The site on this FHA domain-containing protein from Hyphomicrobiales poses a mixed chemical problem. A small hydrophobic patch lies on its strands, bordered by polar side chains and by loops with exposed backbone. A binder has to cover the patch while finding hydrogen-bond partners for the polar groups it takes out of water. Every effect on binding described here, like every structure, is computed rather than measured.

Target sequence: MSNETKITRRGEASGSGEALDDISTQLIRDKSNQVIGKLTVVEGPGAGNSVNVYSGTNQIGRGNDMRIQVNFGDDTISRQQHAVITYDAKNLEVRIYDGGKPGGLWVNGNRITADQAVKFGDLIKLGETTLKLEQA

Starting antibody Fv: VH: QVQLLQSGAELVRPGSSVKISCKASGYDILSARMHWVKQRPGQGLEWIGQILALAGMKHYNGNFRDKATLTADKSSSTAYMHLSSLTSEDSAVYFCARLGSYDKGRDYWGQGTLVTVSA VL: DIQMTQSPASLSVSVGETVTITCRASENIGNFLIWYQQKQGKSPQLLVYASSNPADGVPSRFSGSGSGTQYSLKINSLQSEDFGSYYCQHGYYSPSTFGAGTKLEIK

Predicted structure:
Amino acid sequence: MSNETKITRRGEASGSGEALDDISTQLIRDKSNQVIGKLTVVEGPGAGNSVNVYSGTNQIGRGNDMRIQVNFGDDTISRQQHAVITYDAKNLEVRIYDGGKPGGLWVNGNRITADQAVKFGDLIKLGETTLKLEQA
Amino acid sequence: QVQLLQSGAELVRPGSSVKISCKASGYDILSARMHWVKQRPGQGLEWIGQILALAGMKHYNGNFRDKATLTADKSSSTAYMHLSSLTSEDSAVYFCARLGSYDKGRDYWGQGTLVTVSA
Amino acid sequence: DIQMTQSPASLSVSVGETVTITCRASENIGNFLIWYQQKQGKSPQLLVYASSNPADGVPSRFSGSGSGTQYSLKINSLQSEDFGSYYCQHGYYSPSTFGAGTKLEIK
Repeated sequence: MSNETKITRRGEASGSGEALDDISTQLIRDKSNQVIGKLTVVEGPGAGNSVNVYSGTNQIGRGNDMRIQVNFGDDTISRQQHAVITYDAKNLEVRIYDGGKPGGLWVNGNRITADQAVKFGDLIKLGETTLKLEQA
Repeated sequence: QVQLLQSGAELVRPGSSVKISCKASGYDILSARMHWVKQRPGQGLEWIGQILALAGMKHYNGNFRDKATLTADKSSSTAYMHLSSLTSEDSAVYFCARLGSYDKGRDYWGQGTLVTVSA
Repeated sequence: DIQMTQSPASLSVSVGETVTITCRASENIGNFLIWYQQKQGKSPQLLVYASSNPADGVPSRFSGSGSGTQYSLKINSLQSEDFGSYYCQHGYYSPSTFGAGTKLEIK
């Protein structure tokens, strides 16, 4: 999954004037590949599949350049940054951020348009796909 | 106490550029969304875009995609908006804001920065 | 993109009257509707969020309502400090657009 082919701080170097869709290249990748949990599809396309959640910043989308790729056939999930999950190991906090995409983001059935803390066991819906956040 | 303090007024020539700063205090500028809003004299509010630097998110109104570039700097706790290729239509007051949302009962606005593009 | 149609563009009313300002979204925005008040020469201020929730410190004479695509701001028994401009905004997805505004003037 995480097969970076270049190692430079310019790997995120959409420094100025870059297209909005290059946001993923601007993220400072957390050097830890520590898996802190997983997202398991419990409803919608791809039910039963899981994807890892890592320490630091996790972009979620259908694109193969997302740290969390959810591409099991739900085209209402955006390719780029439909949502972002962060894990702050210092404070032991998981947060989810809405990507502002028309497909939407729900946490435990509630539409989210900003960000909030989430817990293991919470249900996260992107587009038509519902994922359960599970501890690793 | 959250406060947003913007840079002072700018008088600039057509075709030039300007960089407006918005210094935040009372919170971590990287972890909250910063919005930018334009208001021409006597006219309404126009949403320019937003940045959430921690998540690497930027969104722009299509009318500003080739006009505005949003950045933020944690060490100075300052957000920036760069406006390029200025014309008289860019003459306006520009606000930075930490806007209210569905679940927040408080917003914070900068005092505004007047940009005047003289012919 | 979602278009926000706000009406009326202006109102001329007297202190003590009741005013209703409306905002229509071009698609369902799920109560993610925000109202702002702006006094001349000042920054906007949050008035109502999530369609009907008053912001901190907002007087009870202000009330928001609506759902789906249709939203209203009602101001009961206007006070002299209520004159100024009012804007709706949706927060449903990006871009987050404003209505054109309503200027509320003393008759």

Binder residues are marked HC for the heavy chain or LC for the light chain, and unmarked residues belong to the target. Numbering runs sequentially along each chain and follows no antibody scheme.

In the starting model, CDR-H2 covers the patch at V84 and Y97 with HC L52, HC A55 and HC M57. HC R33, HC H59 and LC S94 hydrogen-bond to the target's backbone, while light-chain aromatics lie against P102, R111 and T113.

## Trial 1

With HC L52F + HC G56N + LC Y93P, the complex is predicted to be far looser than with the running best, the starting design. Before the edits, HC L52 rests on Y97, HC G56 grazes I23, L27 and Q81, and LC Y93 lies against P102. Afterward the binder cannot be placed reliably. Crowding in CDR-H2 and the loss of the light-chain ring are both plausible causes.

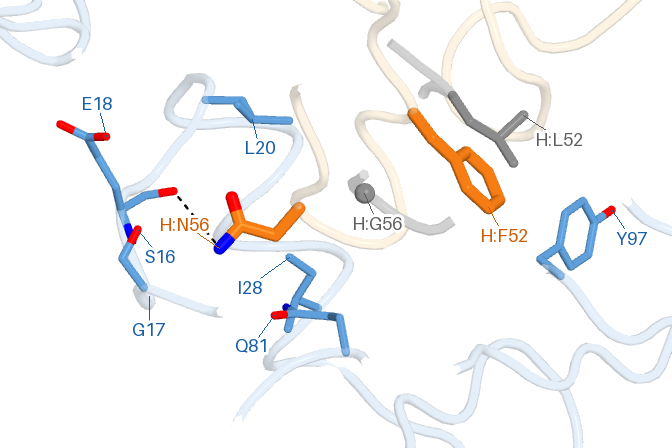
HC G56N and HC L52F are shown near target I28, Q81 and Y97, with old side chains gray, new ones orange and target residues blue. These views use one predicted model apiece and draw its polar contacts as dashes; a bond that most other predictions lack is treated as absent in the text.

## Trial 2

Modeling suggests that, upon LC G91P + LC Y93I, the binder loses much of its affinity. LC G91 only brushes T113, but proline restricts the backbone and could reshape CDR-L3. Isoleucine meanwhile takes away the flat aromatic face that meets P102. No dependable pose emerges to help distinguish these effects.

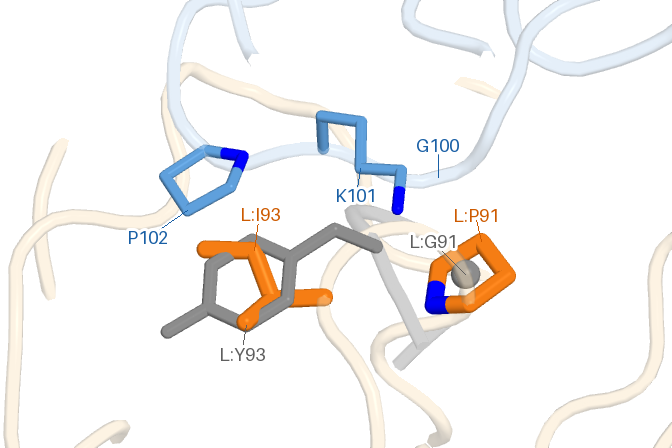
LC Y93I and LC G91P appear with target G100, K101 and P102.

## Trial 3

For LC Y93E + LC S94T, predicted affinity is far lower than for the running best. The original pair holds one target loop, LC Y93 against P102 and LC S94 through a main-chain hydrogen bond to G100. The variant's contacts are uncertain, but a carboxylate seems a poor substitute for a ring against proline, even with K101 nearby.

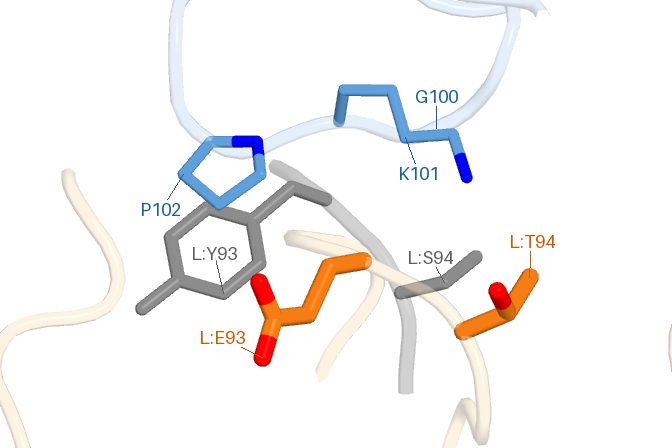
LC Y93E and LC S94T are drawn beside the target loop from G100 to P102.

## Trial 4

The binder carrying HC Y102F + LC Y92F + LC Y93H is predicted to underperform the running best by a wide margin. HC Y102 originally skims T113, LC Y92 leans on R111 and bonds to it through its own backbone, and LC Y93 covers P102. Every replacement keeps a ring, yet no convincing complex forms. Aromatic character alone is apparently insufficient at one or more of these positions.

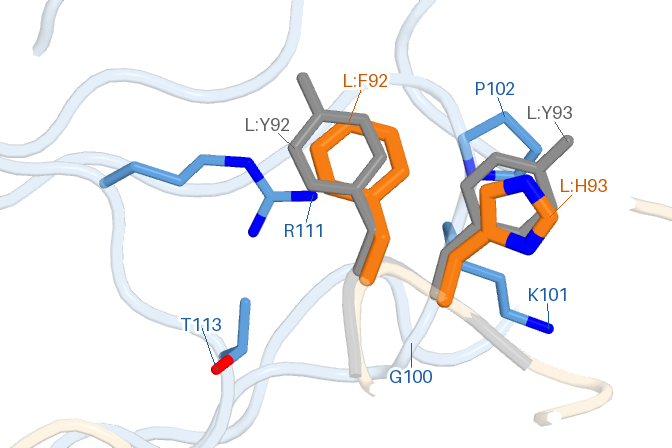
LC Y93H and LC Y92F are laid onto the earlier pose, beside target P102, R111 and T113.

## Trial 5

The predicted effect of HC K58L + LC S94G is much weaker binding. The binder adopts a different pose, with HC L58 against I7 where the lysine lay against I23. LC G94 loses the bond to G100 and finds no steady partner. Glycine can make that same backbone bond, so added loop flexibility is a possible explanation, though the edits are not separated.

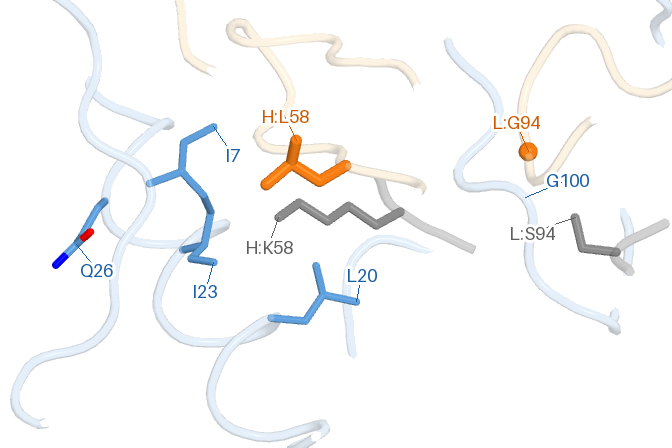
HC K58L and LC S94G are shown with target I7, I23 and G100.

## Trial 6

The complex bearing HC H59Y + LC F32M is expected to be much looser than that of the running best. HC H59 hydrogen-bonds to the G99 backbone, and LC F32 spreads across R111 and T113. The variant has no trustworthy placement. Tyrosine may overshoot the histidine's partner, and methionine lacks the flat surface that suits an arginine.

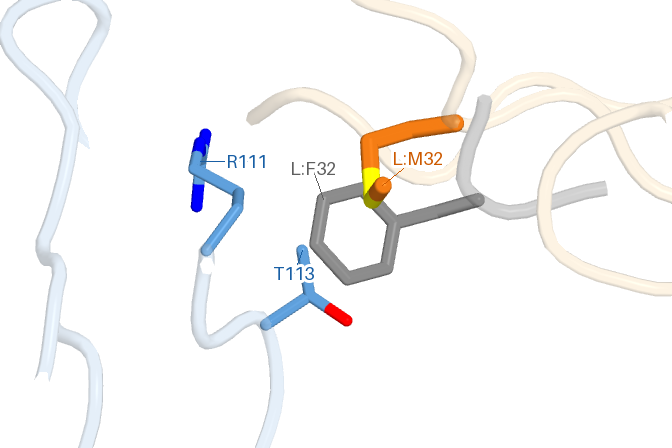
LC F32M is seen with target R111 and T113.

## Trial 7

Upon HC G56I + LC F32Y + LC Y92E, modeling suggests a large loss of affinity. A branched side chain arrives where HC G56 passes close to I23, L27 and Q81, and both rings against R111 are altered. Glutamate could in principle pair with that arginine, but the binder finds no settled pose to support the idea.

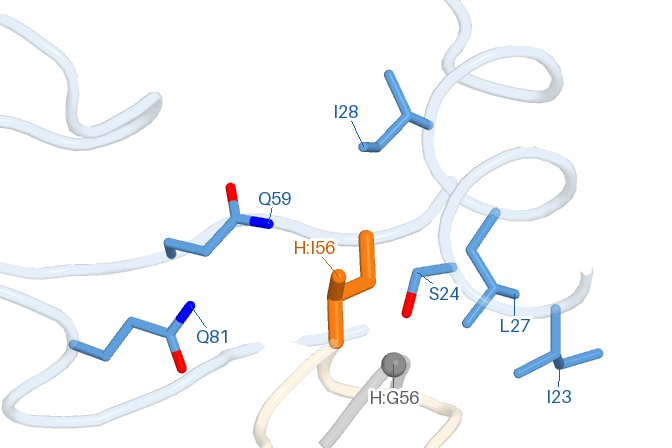
HC G56I is drawn among target I23, L27, Q59 and Q81.

## Trial 8

Variant LC Y93D + LC S94G has far lower computed affinity than the running best. The residues that met P102 and G100 are replaced, and the new interface is unresolved. Proline, isoleucine, glutamate, histidine and aspartate in place of LC Y93 have now all accompanied large losses. That implicates the tyrosine, although it never changes alone.

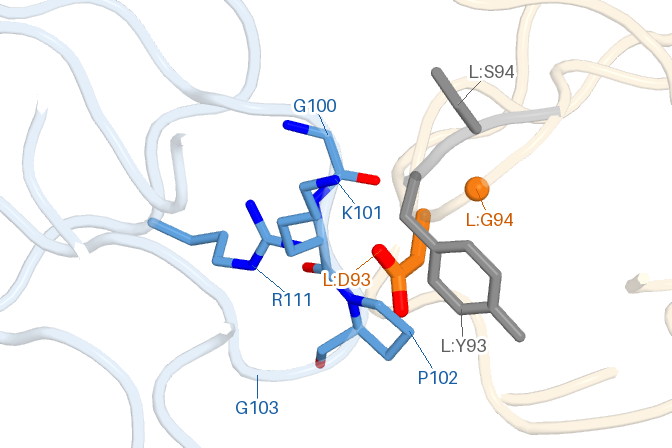
LC Y93D and LC S94G are overlaid on the earlier pose, near target G100, K101 and P102.

## Trial 9

Carrying HC L54Y + HC S101V, the binder is expected to fall far short of the running best, still the starting design. HC L54 makes only glancing contact with L27, T57 and Y97, as HC S101 does with A114. Such light contacts do not explain the loss, and the variant yields no reliable pose. There may simply be no room for larger side chains.

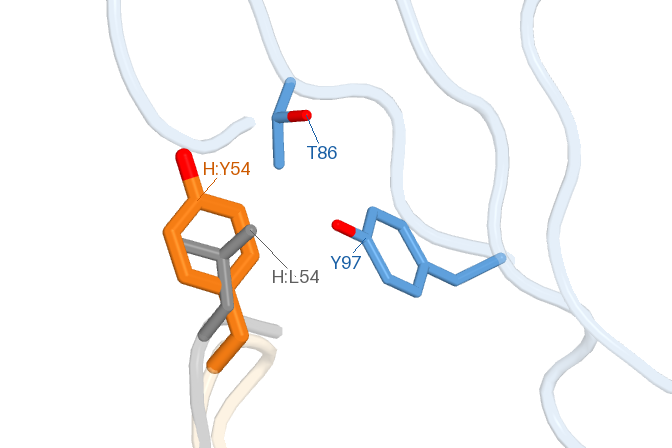
HC L54Y appears with target T86 and Y97.

## Trial 10

The computed effect of HC M57L + LC S94A is stronger binding, and this becomes the running best. Methionine touched V84, Y97, D98 and G99. In a shifted pose, leucine keeps V84 and G99 and reaches Q81, while LC A94 preserves the backbone bond to G100, which evidently needs no serine hydroxyl. Leucine may cost less flexibility to bury than methionine, but either edit could supply the gain.

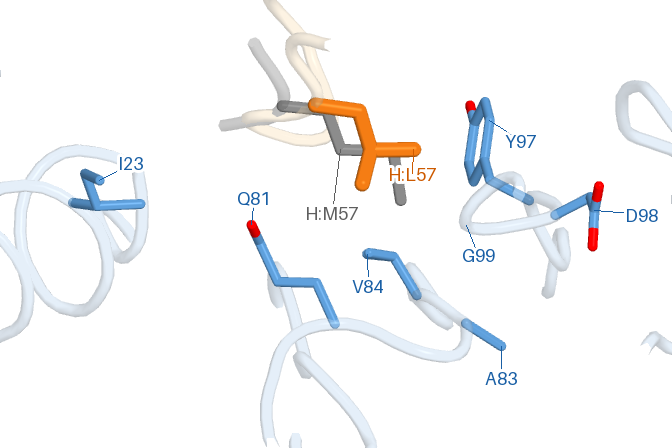
HC M57L is shown among target Q81, V84, Y97 and G99.

## Trial 11

With HC L52F + HC A55S, the complex is predicted to be far looser than with the new running best. HC L52 sits against Y97 and HC A55 against V84 and Y97, whereas the variant cannot be positioned with confidence. Serine would bring a hydroxyl onto a hydrophobic surface. Phenylalanine, also present in trial 1, may be a poor fit in shape.

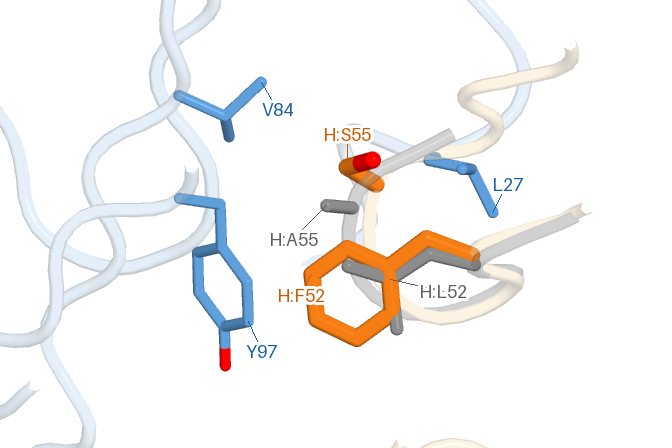
HC A55S and HC L52F are laid onto the earlier pose, with target L27, V84 and Y97.

## Trial 12

Modeling suggests that HC R33P + HC H59L costs the binder a great deal of affinity. HC R33 bonds to the backbone of D98 and A114, and HC H59 to that of G99. Neither new side chain can hydrogen-bond, and no credible pose remains. Leaving the target's backbone without these partners is a reasonable explanation, and proline may also distort CDR-H1.

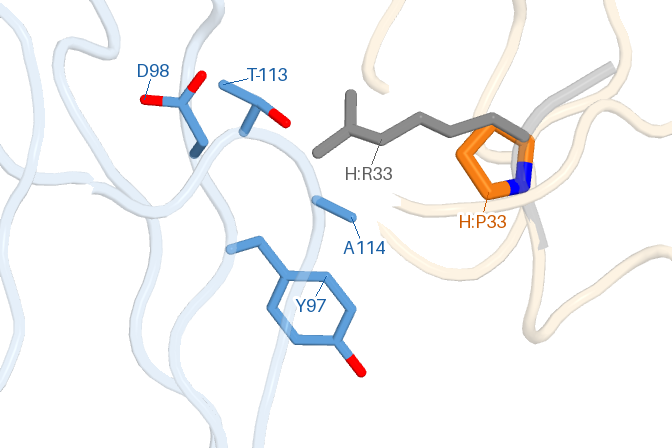
HC R33P is superimposed on the earlier pose, beside target Y97, D98, T113 and A114.

## Trial 13

Predicted affinity for HC A55V + HC K58L is higher than for the running best, and both edits are carried forward. The pose shifts, and valine meets V84 and Y97 as alanine did, perhaps filling the space more fully. HC K58 had no lasting contact by this stage, whereas leucine lies against D21. HC K58L was also part of the loss in trial 5, so its company seems to matter.

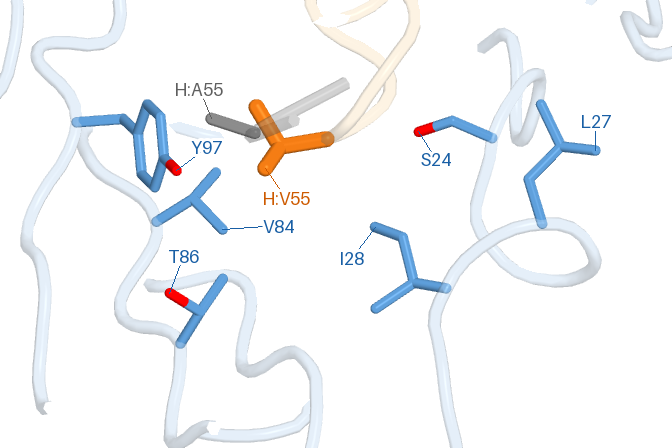
HC A55V is drawn with target L27, V84, T86 and Y97.

## Trial 14

The binder carrying HC L99Q + HC Y102G + LC G91S is predicted to outperform the running best, and replaces it. Locally, little changes: HC Q99 newly grazes T113 and A114, HC G102 brushes A114 where tyrosine brushed T113, and LC S91 stays at the edge of T113. The gain may be indirect. As the pose shifts, HC L54 settles against L27, HC H59 meets K101, and framework residue HC K74 forms a salt bridge with D22.

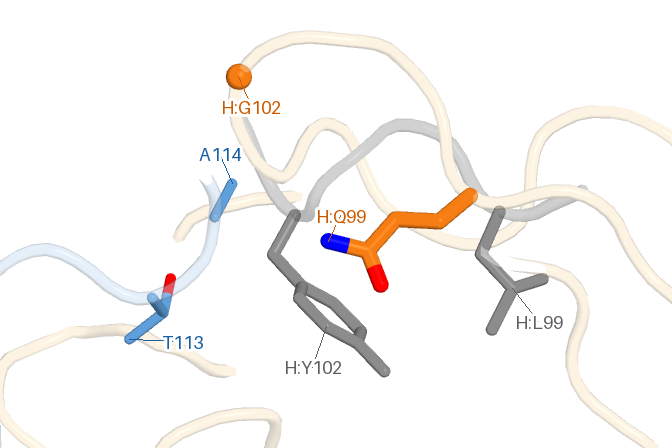
HC Y102G and HC L99Q are shown near target T113 and A114, with the old binder laid onto the new pose.

## Trial 15

The expected effect of HC L57W + LC A94G is weaker binding, so the running best stands. Tryptophan keeps the leucine's partners, adds A83 and hydrogen-bonds to Q59, while LC G94 retains the G100 bond. The pose moves, bringing HC L54 to T86, HC V55 to Q59 and HC S101 into a hydrogen bond with D115. In exchange, HC R33 loses its bond to A114, HC L54 leaves L27 and HC V55 leaves Y97. These losses may outweigh the additions, and glycine's flexibility could contribute.

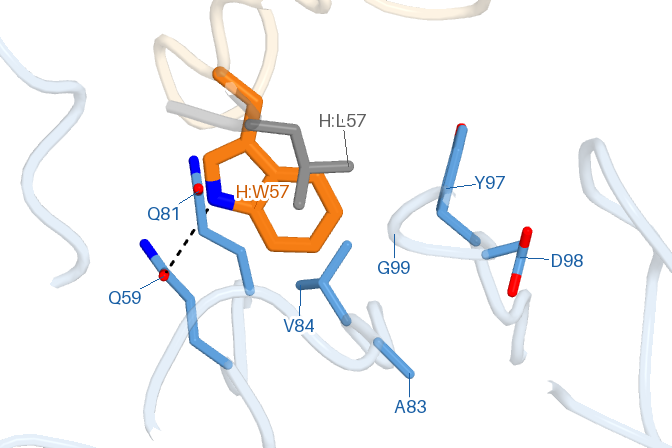
HC L57W appears among target Q59, Q81, A83, V84 and G99.

## What the target wants

The best design comes from trial 14 and carries HC A55V + HC M57L + HC K58L + HC L99Q + HC Y102G + LC G91S + LC S94A. It is predicted to bind far better than the start, with a confidently modeled interface.

Final sequence: VH: QVQLLQSGAELVRPGSSVKISCKASGYDILSARMHWVKQRPGQGLEWIGQILALVGLLHYNGNFRDKATLTADKSSSTAYMHLSSLTSEDSAVYFCARQGSGDKGRDYWGQGTLVTVSA VL: DIQMTQSPASLSVSVGETVTITCRASENIGNFLIWYQQKQGKSPQLLVYASSNPADGVPSRFSGSGSGTQYSLKINSLQSEDFGSYYCQHSYYAPSTFGAGTKLEIK

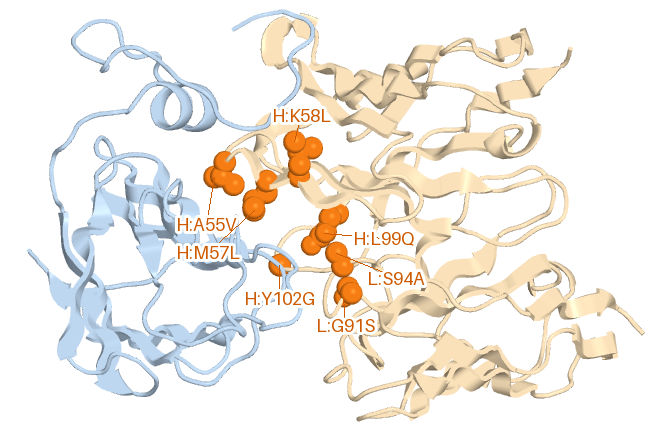
The whole final complex is shown with the target pale blue, the binder pale orange and side chains that differ from the start as orange spheres.

The predictions favor medium-sized aliphatic side chains in CDR-H2. HC L52, HC L54, HC V55 and HC L57 together cover L27, V84 and Y97, and in the final pose HC I51 and HC L58 lie against I7. Around them, HC R33 bonds to the backbone of D98 and A114, HC H59 rests on K101, and HC K74 pairs with D22. The backbones of HC V55 and HC G56 bond to Q59 and Q81, respectively.

On the light chain, the models favor keeping LC F32 and LC Y92 against R111, and LC Y93 against K101 and P102. Position LC 94 appears best served by a small residue, alanine or serine, whose backbone meets G100.

The predictions argue against new aromatics at HC 52, HC 54 or HC 57, added bulk at HC 56, glycine at LC 94, and replacing HC R33, HC H59 or LC Y93. Because every trial combines edits, each of these preferences is an inference from the overall pattern.